Nanobody substitutions against a Streptomyces acyl carrier protein

Target, acyl carrier protein from Streptomyces: MTTDPTAMRILAEITAMLVQTVGDEFLLAEEVTFDTTFNEDLALESIEFVALAELLRQRYGAAADLISFLAEKDMEEILALTVGDLVAHISGTPVSAPAA

Starting nanobody, numbered sequentially along the chain: QVQLVESGGRLVQTGGSLRLSCAASGDIFSLKPMGWFRQAPGKEREFVAAIVLSDGSTYYADSVAGRFTISRDNAKNTVALQMNSLKPEDTAIYYCAASSYLRFRERSAYWGQGTQVTVSS

Here is the predicted structure of the unmutated complex.
Amino acid sequence: MTTDPTAMRILAEITAMLVQTVGDEFLLAEEVTFDTTFNEDLALESIEFVALAELLRQRYGAAADLISFLAEKDMEEILALTVGDLVAHISGTPVSAPAA
Amino acid sequence: QVQLVESGGRLVQTGGSLRLSCAASGDIFSLKPMGWFRQAPGKEREFVAAIVLSDGSTYYADSVAGRFTISRDNAKNTVALQMNSLKPEDTAIYYCAASSYLRFRERSAYWGQGTQVTVSS
């Protein structure tokens, strides 16, 4: 996991999506890591989550549906959700199942 | 409840230097970055520089990179912006900003009142 090239690529792609989602407000993109939380570190609002979900769908297809991913979680899990959790979800998508 | 007070803005000549200062007070322990934004007449507010308080990492807009340096004085909870090789296009109101997040969102970040920097030809 820590040296997985696929995970590192997806992290970079999600970071770029986050920059796009927050728009004209400045995000310290270089500070985003697998441990970065969407709530405590990024303060992502509902409308920004919806925008991110659309970007994820465009890039990774319906199998990486953020709405379905969140639907299985309770509020405490959602509040603690990290960028790494999302990377792991996308890496496990059946269309591109990892060999390692 | 964070208050930011800027100082140091004034009139300088092209090629000159100026140092801005920003003191933070109040509930400052939750702050993650501090930084500077600027707004020229008729333009949108733009990012200038930021420093991450935990490790001192610094970030600069392309337009100021190599000319401006952001630094902090931990003993005084003060952030400074050293501006060298000033150009007329650097003329703006400079705002100190601070955030509890890895982003400066206008409604959730803390902003100072601004300090005017004017660079004459």

Every structure and outcome here is predicted, and none is measured.

1. In the starting binder's CDR3, Leu102 hydrogen-bonds backbone to backbone with target Leu28 and Asp41, while Arg103 packs against target Val22, Leu27 and Leu42 and salt-bridges Glu25 and Glu48. Does Leu102His+Arg103Val reduce affinity? Yes, sharply, the prediction says. No reliable pose emerges, perhaps because polar histidine suits leucine's place poorly. The starting design remains the reference, the best so far and the basis for further substitutions.

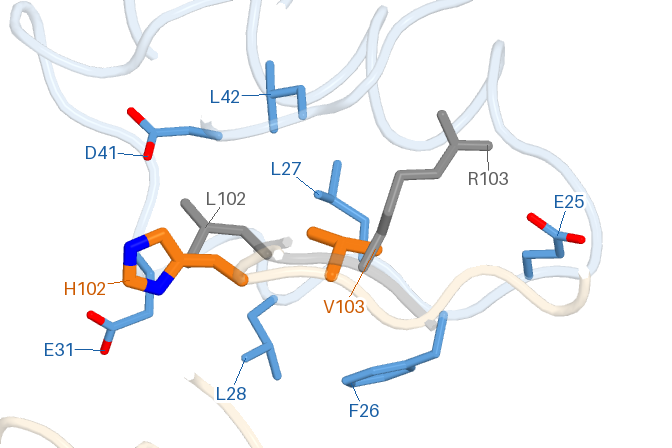
Leu102His+Arg103Val overlaid on the earlier pose near target Leu27, Asp41 and Leu42, with old side chains gray, new ones orange and target residues blue. Each close-up shows one of several predicted models, with close polar atoms joined by dashes; the description keeps to bonds found in a majority of the models.

2. Binder Asp55 (CDR2) sits near the like-charged target Glu31, and Arg107 (CDR3) grazes target Glu45. Would Asp55Val+Arg107Gln bind any differently from the reference? Essentially no differently, as modelled, so the reference stands. Val55 skims Glu31 and Gln107 has no lasting contact, suggesting both positions are peripheral.

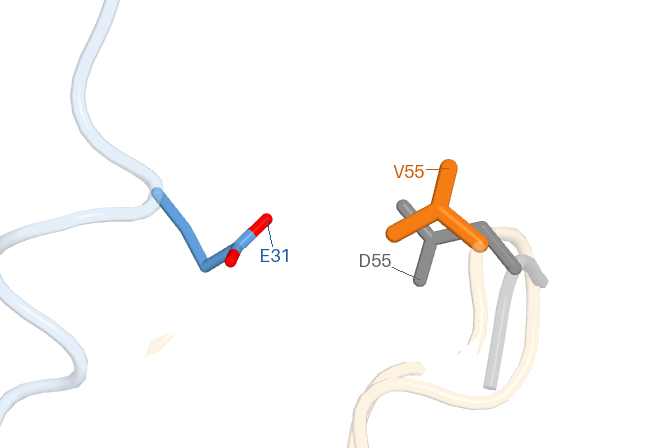
Asp55Val beside target Glu31.

3. In CDR3, Tyr101 rests against target Glu40, Asp41 and Ala43, and Glu106 brushes target Glu25. What is the expected effect of Tyr101Trp+Glu106Trp? Greatly diminished binding. Trp101 keeps only Ala43, Trp106 finds no steady partner, and binder Arg105 stops packing on target Glu45. The larger rings may fit poorly.

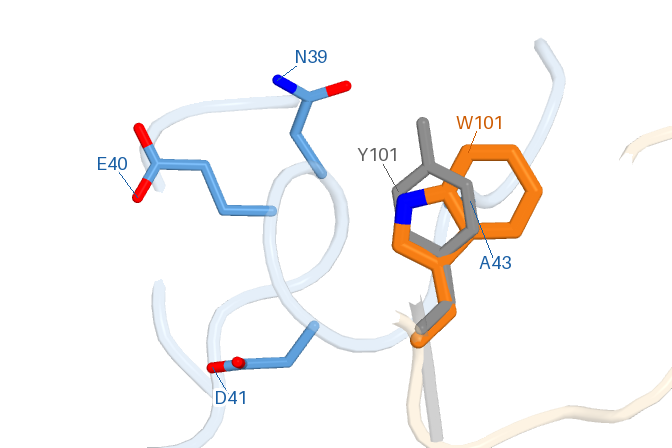
Tyr101Trp near target Glu40, Asp41 and Ala43.

4. Binder Arg103 covers the hydrophobic patch at target Val22, Leu27 and Leu42, and Arg105 (CDR3) salt-bridges target Glu45. Does Arg103Gly+Arg105Asn strengthen, weaken or preserve binding? It weakens it greatly, by this estimate. The pose is uncertain, plausibly because hydrophobic packing and charge pairing disappear together.

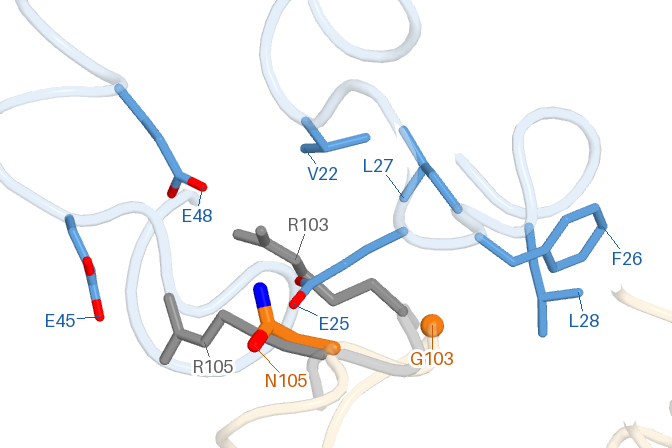
Arg103Gly+Arg105Asn overlaid on the earlier pose near target Val22, Leu27 and Glu45.

5. In CDR2, Ala50 lightly touches target Leu28, and Ser57 grazes target Glu31. What is the verdict on Ala50Gly+Ser57Gly? Predicted to be detrimental. Neither glycine holds a contact, and binder Tyr59 stops packing on Glu31, although Arg105 gains packing on target Ala43. Losing alanine's methyl group may loosen the fit around Leu28.

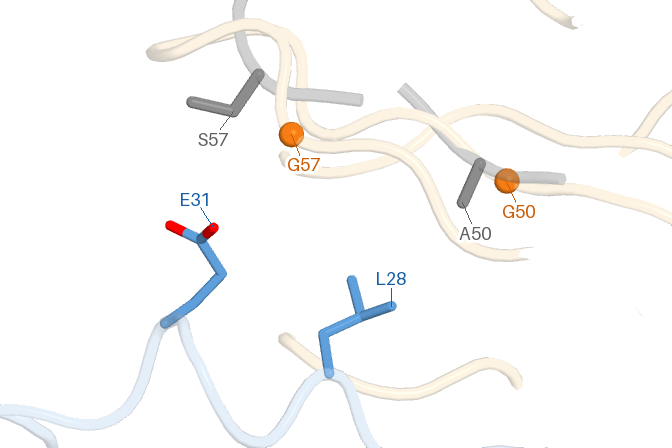
Ala50Gly+Ser57Gly near target Leu28 and Glu31.

6. Binder Ser57 lies at the edge of target Glu31, and Phe104 (CDR3) shares a backbone hydrogen bond with target Phe26. Would Ser57Met+Phe104Ile be a stronger or weaker candidate? Much weaker, the modelling suggests. Ile104 keeps the bond and packs on Phe26, Met57 skims target Glu30, and other binder residues gain packing. These contacts do not explain the loss.

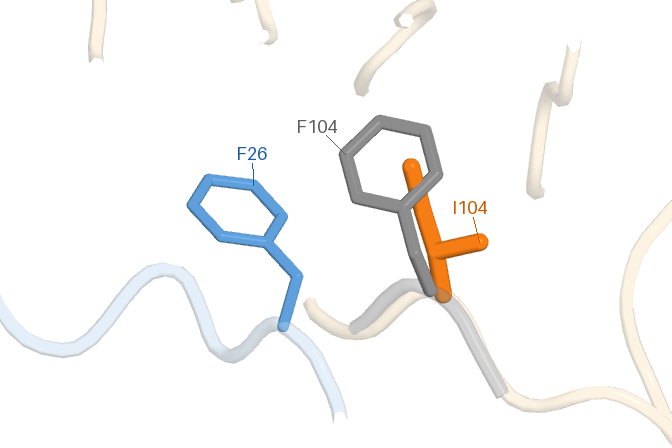
Phe104Ile beside target Phe26.

7. Binder Tyr59 (CDR2) hydrogen-bonds to target Glu31, and Leu102 packs against target Glu31, Asp41 and Leu42. Does Tyr59Phe+Leu102Arg lower affinity? Yes, a steep drop is predicted, with no dependable pose. Despite the acidic surroundings, arginine may be too long and polar for leucine's place.

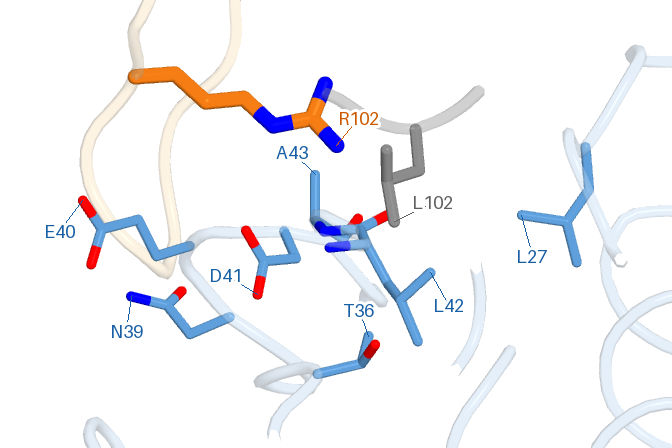
Leu102Arg overlaid on the earlier pose near target Glu40, Asp41 and Leu42.

8. Binder Leu102 and Phe104 make backbone bonds to target Leu28, Asp41 and Phe26. Would Leu102Phe+Phe104Asp bind differently from the reference? Yes, far more weakly in the prediction, which settles on no clear pose. A ring may crowd position 102, and aspartate brings negative charge toward an acidic target.

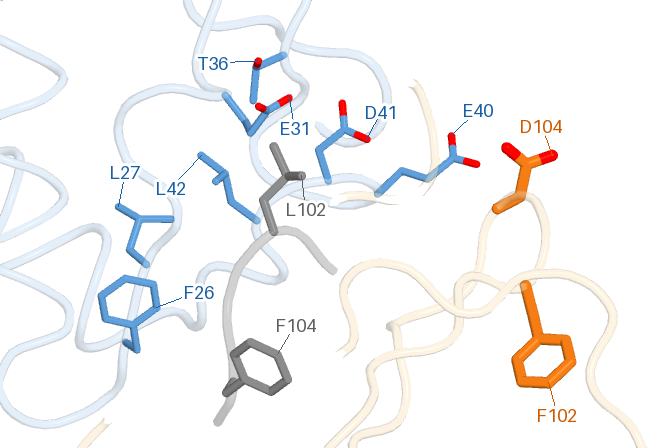
Leu102Phe+Phe104Asp overlaid on the earlier pose near target Phe26, Asp41 and Leu42.

9. Binder Tyr59 packs on target Leu28, Glu30 and Glu31, while Arg103 combines hydrophobic packing with salt bridges and hydrogen bonds. What should Tyr59Asp+Arg103Met do to binding? It is expected to enhance it, and this becomes the reference. Met103 retains target Val22, Leu27 and Leu42 without the polar bonds. Asp59 packs on Leu28 and Glu31 despite nearby like charges. The patch may prefer an uncharged partner, though neither substitution is tested alone.

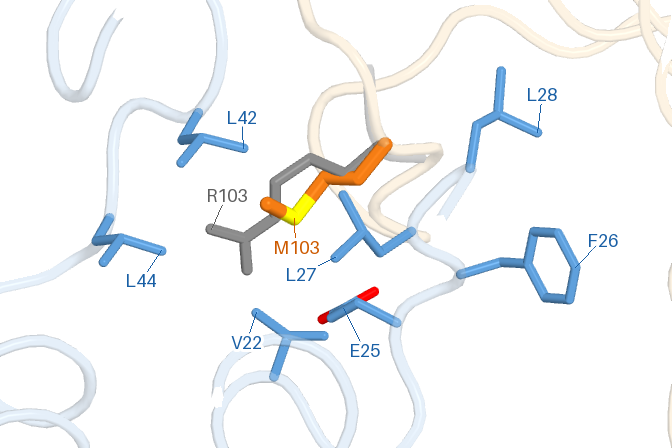
Arg103Met near target Val22, Leu27 and Leu42.

10. Binder Phe104 now packs on target Leu28 besides bonding to Phe26, and Glu106 makes a backbone hydrogen bond to target Glu25. Does Phe104Val+Glu106His strengthen, weaken or preserve binding? By this estimate, it weakens it severely. No convincing pose remains, and valine may be a poor stand-in for the aromatic ring.

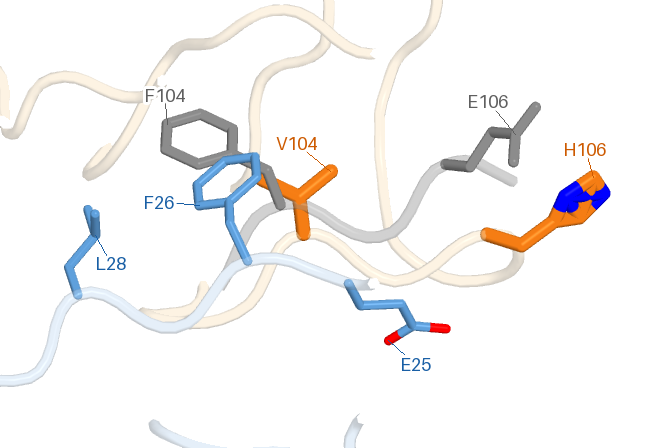
Phe104Val+Glu106His near target Glu25, Phe26 and Leu28.

11. Binder Ser57 grazes target Glu31, and Met103 lies against target Val22, Leu27 and Leu42. What is the verdict on Ser57Gly+Met103Ile? Beneficial, as computed, making this the new reference. Gly57 still grazes Glu31, and Ile103 keeps both leucines but loses Val22. The contacts show no obvious gain, though a stiffer, branched side chain may sit better. Ser57Gly also appears in trial 5, so its effect there may have depended on Ala50Gly.

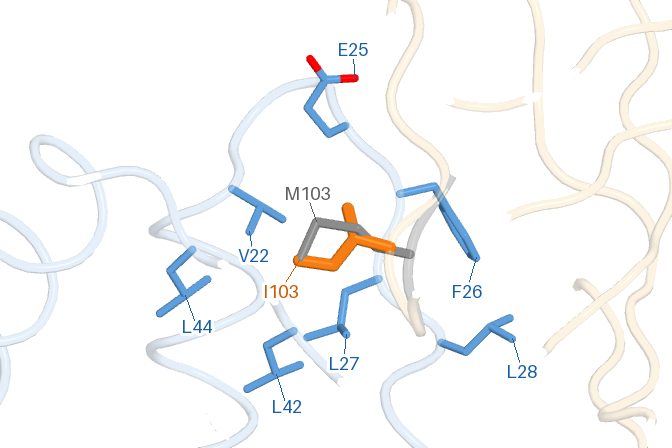
Met103Ile near target Val22, Leu27 and Leu42.

12. Binder Thr58 (CDR2) skims target Glu31, and Ile103 packs on target Leu27 and Leu42. Is Thr58Asp+Ile103Tyr a stronger or weaker candidate? Far weaker, the model indicates. Tyr103 keeps both leucines and hydrogen-bonds to the backbone of target Leu42 and Ala43, but binder Phe47 and Asp59 lose target Leu28. The bulky ring, or Asp58's charge near target Glu30, may disturb the fit.

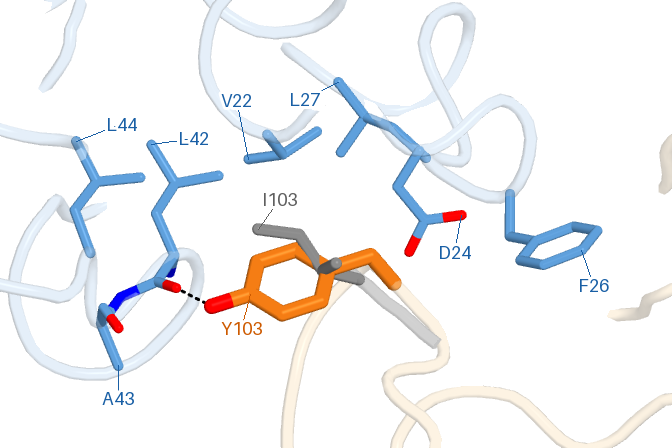
Ile103Tyr near target Leu27, Leu42 and Ala43.

13. Binder Ser100 (CDR3) brushes target Glu40, and Phe104 packs on target Phe26 and Leu28. Does Ser100Asn+Phe104Tyr reduce affinity? No, predicted affinity is about the same, and the reference stays. Both residues keep their contacts, presumably because tyrosine preserves the ring.

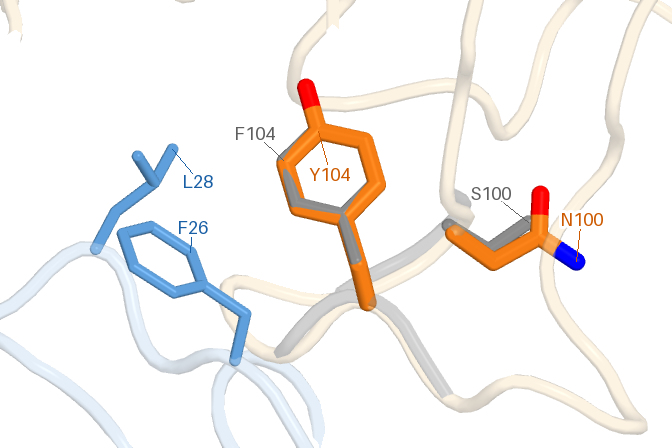
Ser100Asn+Phe104Tyr, with target Phe26 and Leu28.

14. Binder Tyr101 covers target Glu40, Asp41 and Ala43, while Phe104 meets target Phe26 and Leu28. Would Tyr101Gly+Phe104Leu bind any differently? Yes, much more weakly, as modelled. The pose becomes unreliable, probably because two rings that support CDR3 against the target are gone.

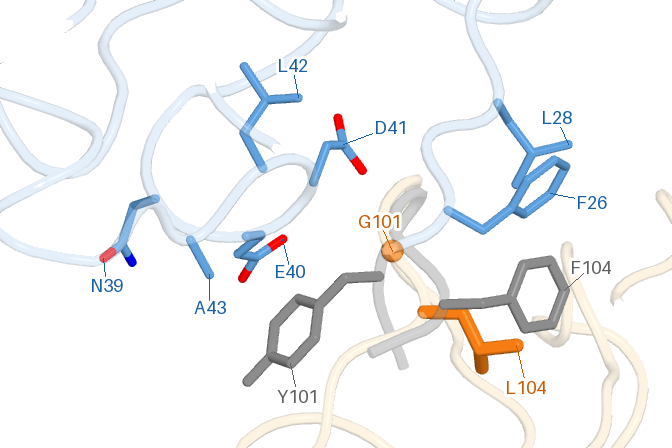
Tyr101Gly+Phe104Leu near target Phe26, Leu28, Glu40 and Asp41.

15. Binder Tyr101 packs around target Asp41, and Arg105 now salt-bridges target Glu45 and Glu48. What effect is expected from Tyr101Gly+Arg105Val? Heavily diminished binding, without a trustworthy pose. Glycine offers no side chain for packing and valine cannot pair with acids, so either could be responsible.

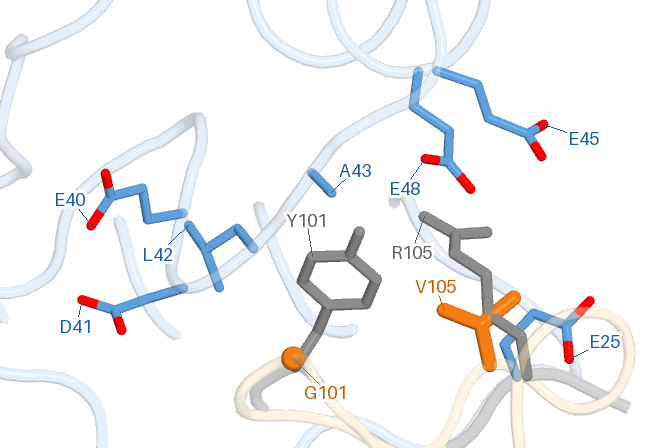
Tyr101Gly+Arg105Val overlaid on the earlier pose near target Asp41, Glu45 and Glu48.

16. Binder Asp59 sits close to target Glu30 and Glu31, and Arg105 pairs with target Glu45 and Glu48. Does Asp59Arg+Arg105Tyr strengthen, weaken or preserve binding? This estimate has it weakening greatly. Arg59 bridges to Glu30 and binder Arg107 to Glu45, but Tyr105 forms no salt bridge and binder Phe47 loses target Leu28. The new charge pairs apparently cannot make up for these losses.

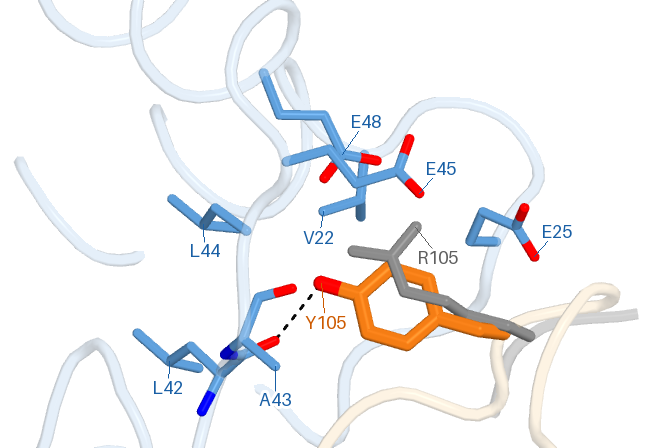
Arg105Tyr near target Glu25, Glu45 and Glu48.

17. Binder Ser100 skims target Glu40, and Leu102 packs on target Glu31 and Asp41. What is the verdict on Ser100Thr+Leu102Tyr? Strongly detrimental in the prediction. Both keep their contacts, including the backbone bonds at 102, but binder Asp59 loses target Leu28 and Glu31. The larger ring may push CDR2 away.

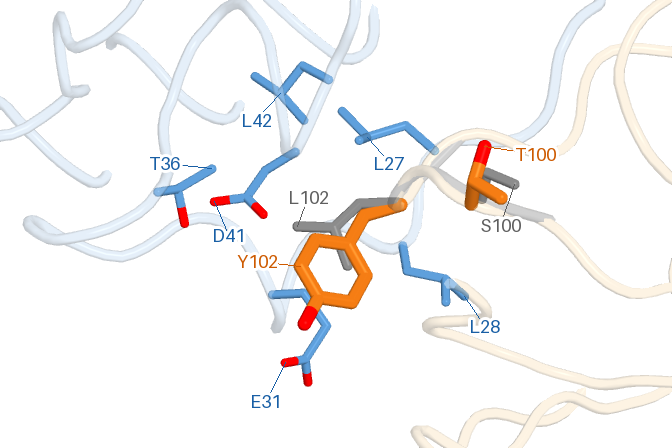
Ser100Thr+Leu102Tyr, with target Leu28, Glu31 and Asp41.

18. Binder Lys32 (CDR1) salt-bridges target Asp41, and Asp59 packs on target Leu28 and Glu31. Would Lys32Arg+Asp59Val be a stronger or weaker candidate? Much weaker, by computation. The pose shifts, neither new residue holds a contact, and binder Ile103 loses target Leu42. Positive charge alone seems insufficient at 32, though Val59 may be the cause.

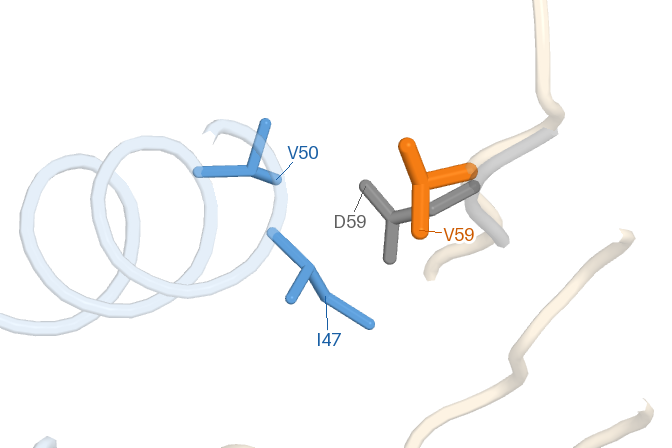
Asp59Val near target Ile47 and Val50, with the old binder overlaid on the new pose.

The best design comes from trial 11 and carries Ser57Gly+Tyr59Asp+Arg103Ile. It is predicted to bind far better than the start, with a confidently modelled interface.

Final sequence: QVQLVESGGRLVQTGGSLRLSCAASGDIFSLKPMGWFRQAPGKEREFVAAIVLSDGGTDYADSVAGRFTISRDNAKNTVALQMNSLKPEDTAIYYCAASSYLIFRERSAYWGQGTQVTVSS

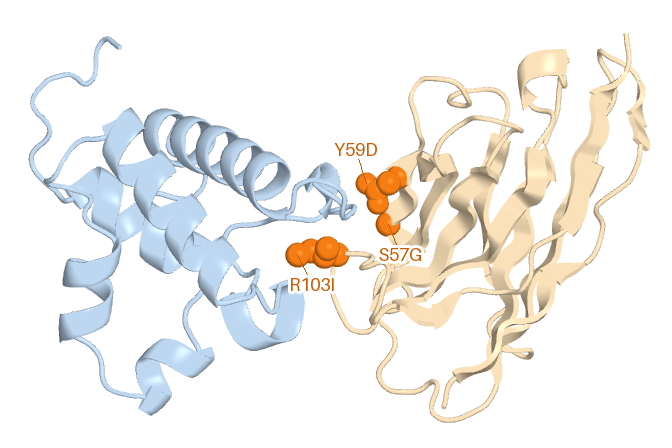
The final complex, with the target pale blue, the binder pale orange and side chains differing from the start as orange spheres.

The predictions favor a CDR3 anchored by backbone bonds to target Phe26, Leu28 and Asp41. They favor tyrosine at binder position 101, leucine at 102, isoleucine or methionine at 103 against target Leu27 and Leu42, and phenylalanine or tyrosine at 104. Binder framework residues Phe37 and Phe47 pack on target Phe26, while Pro33, Phe47, Ala50 and Asp59 surround target Leu28. Positive charge appears useful at binder Lys32, facing target Asp41, and Arg105, facing target Glu45 and Glu48.

Because substitutions come in pairs, these preferences are inferences. The predictions argue against glycine or tryptophan at binder position 101, bulky rings at 102 or 103, non-aromatic residues at 104, and removing Arg105. Although the target is acidic, they favor preserving close hydrophobic fit over simply adding salt bridges.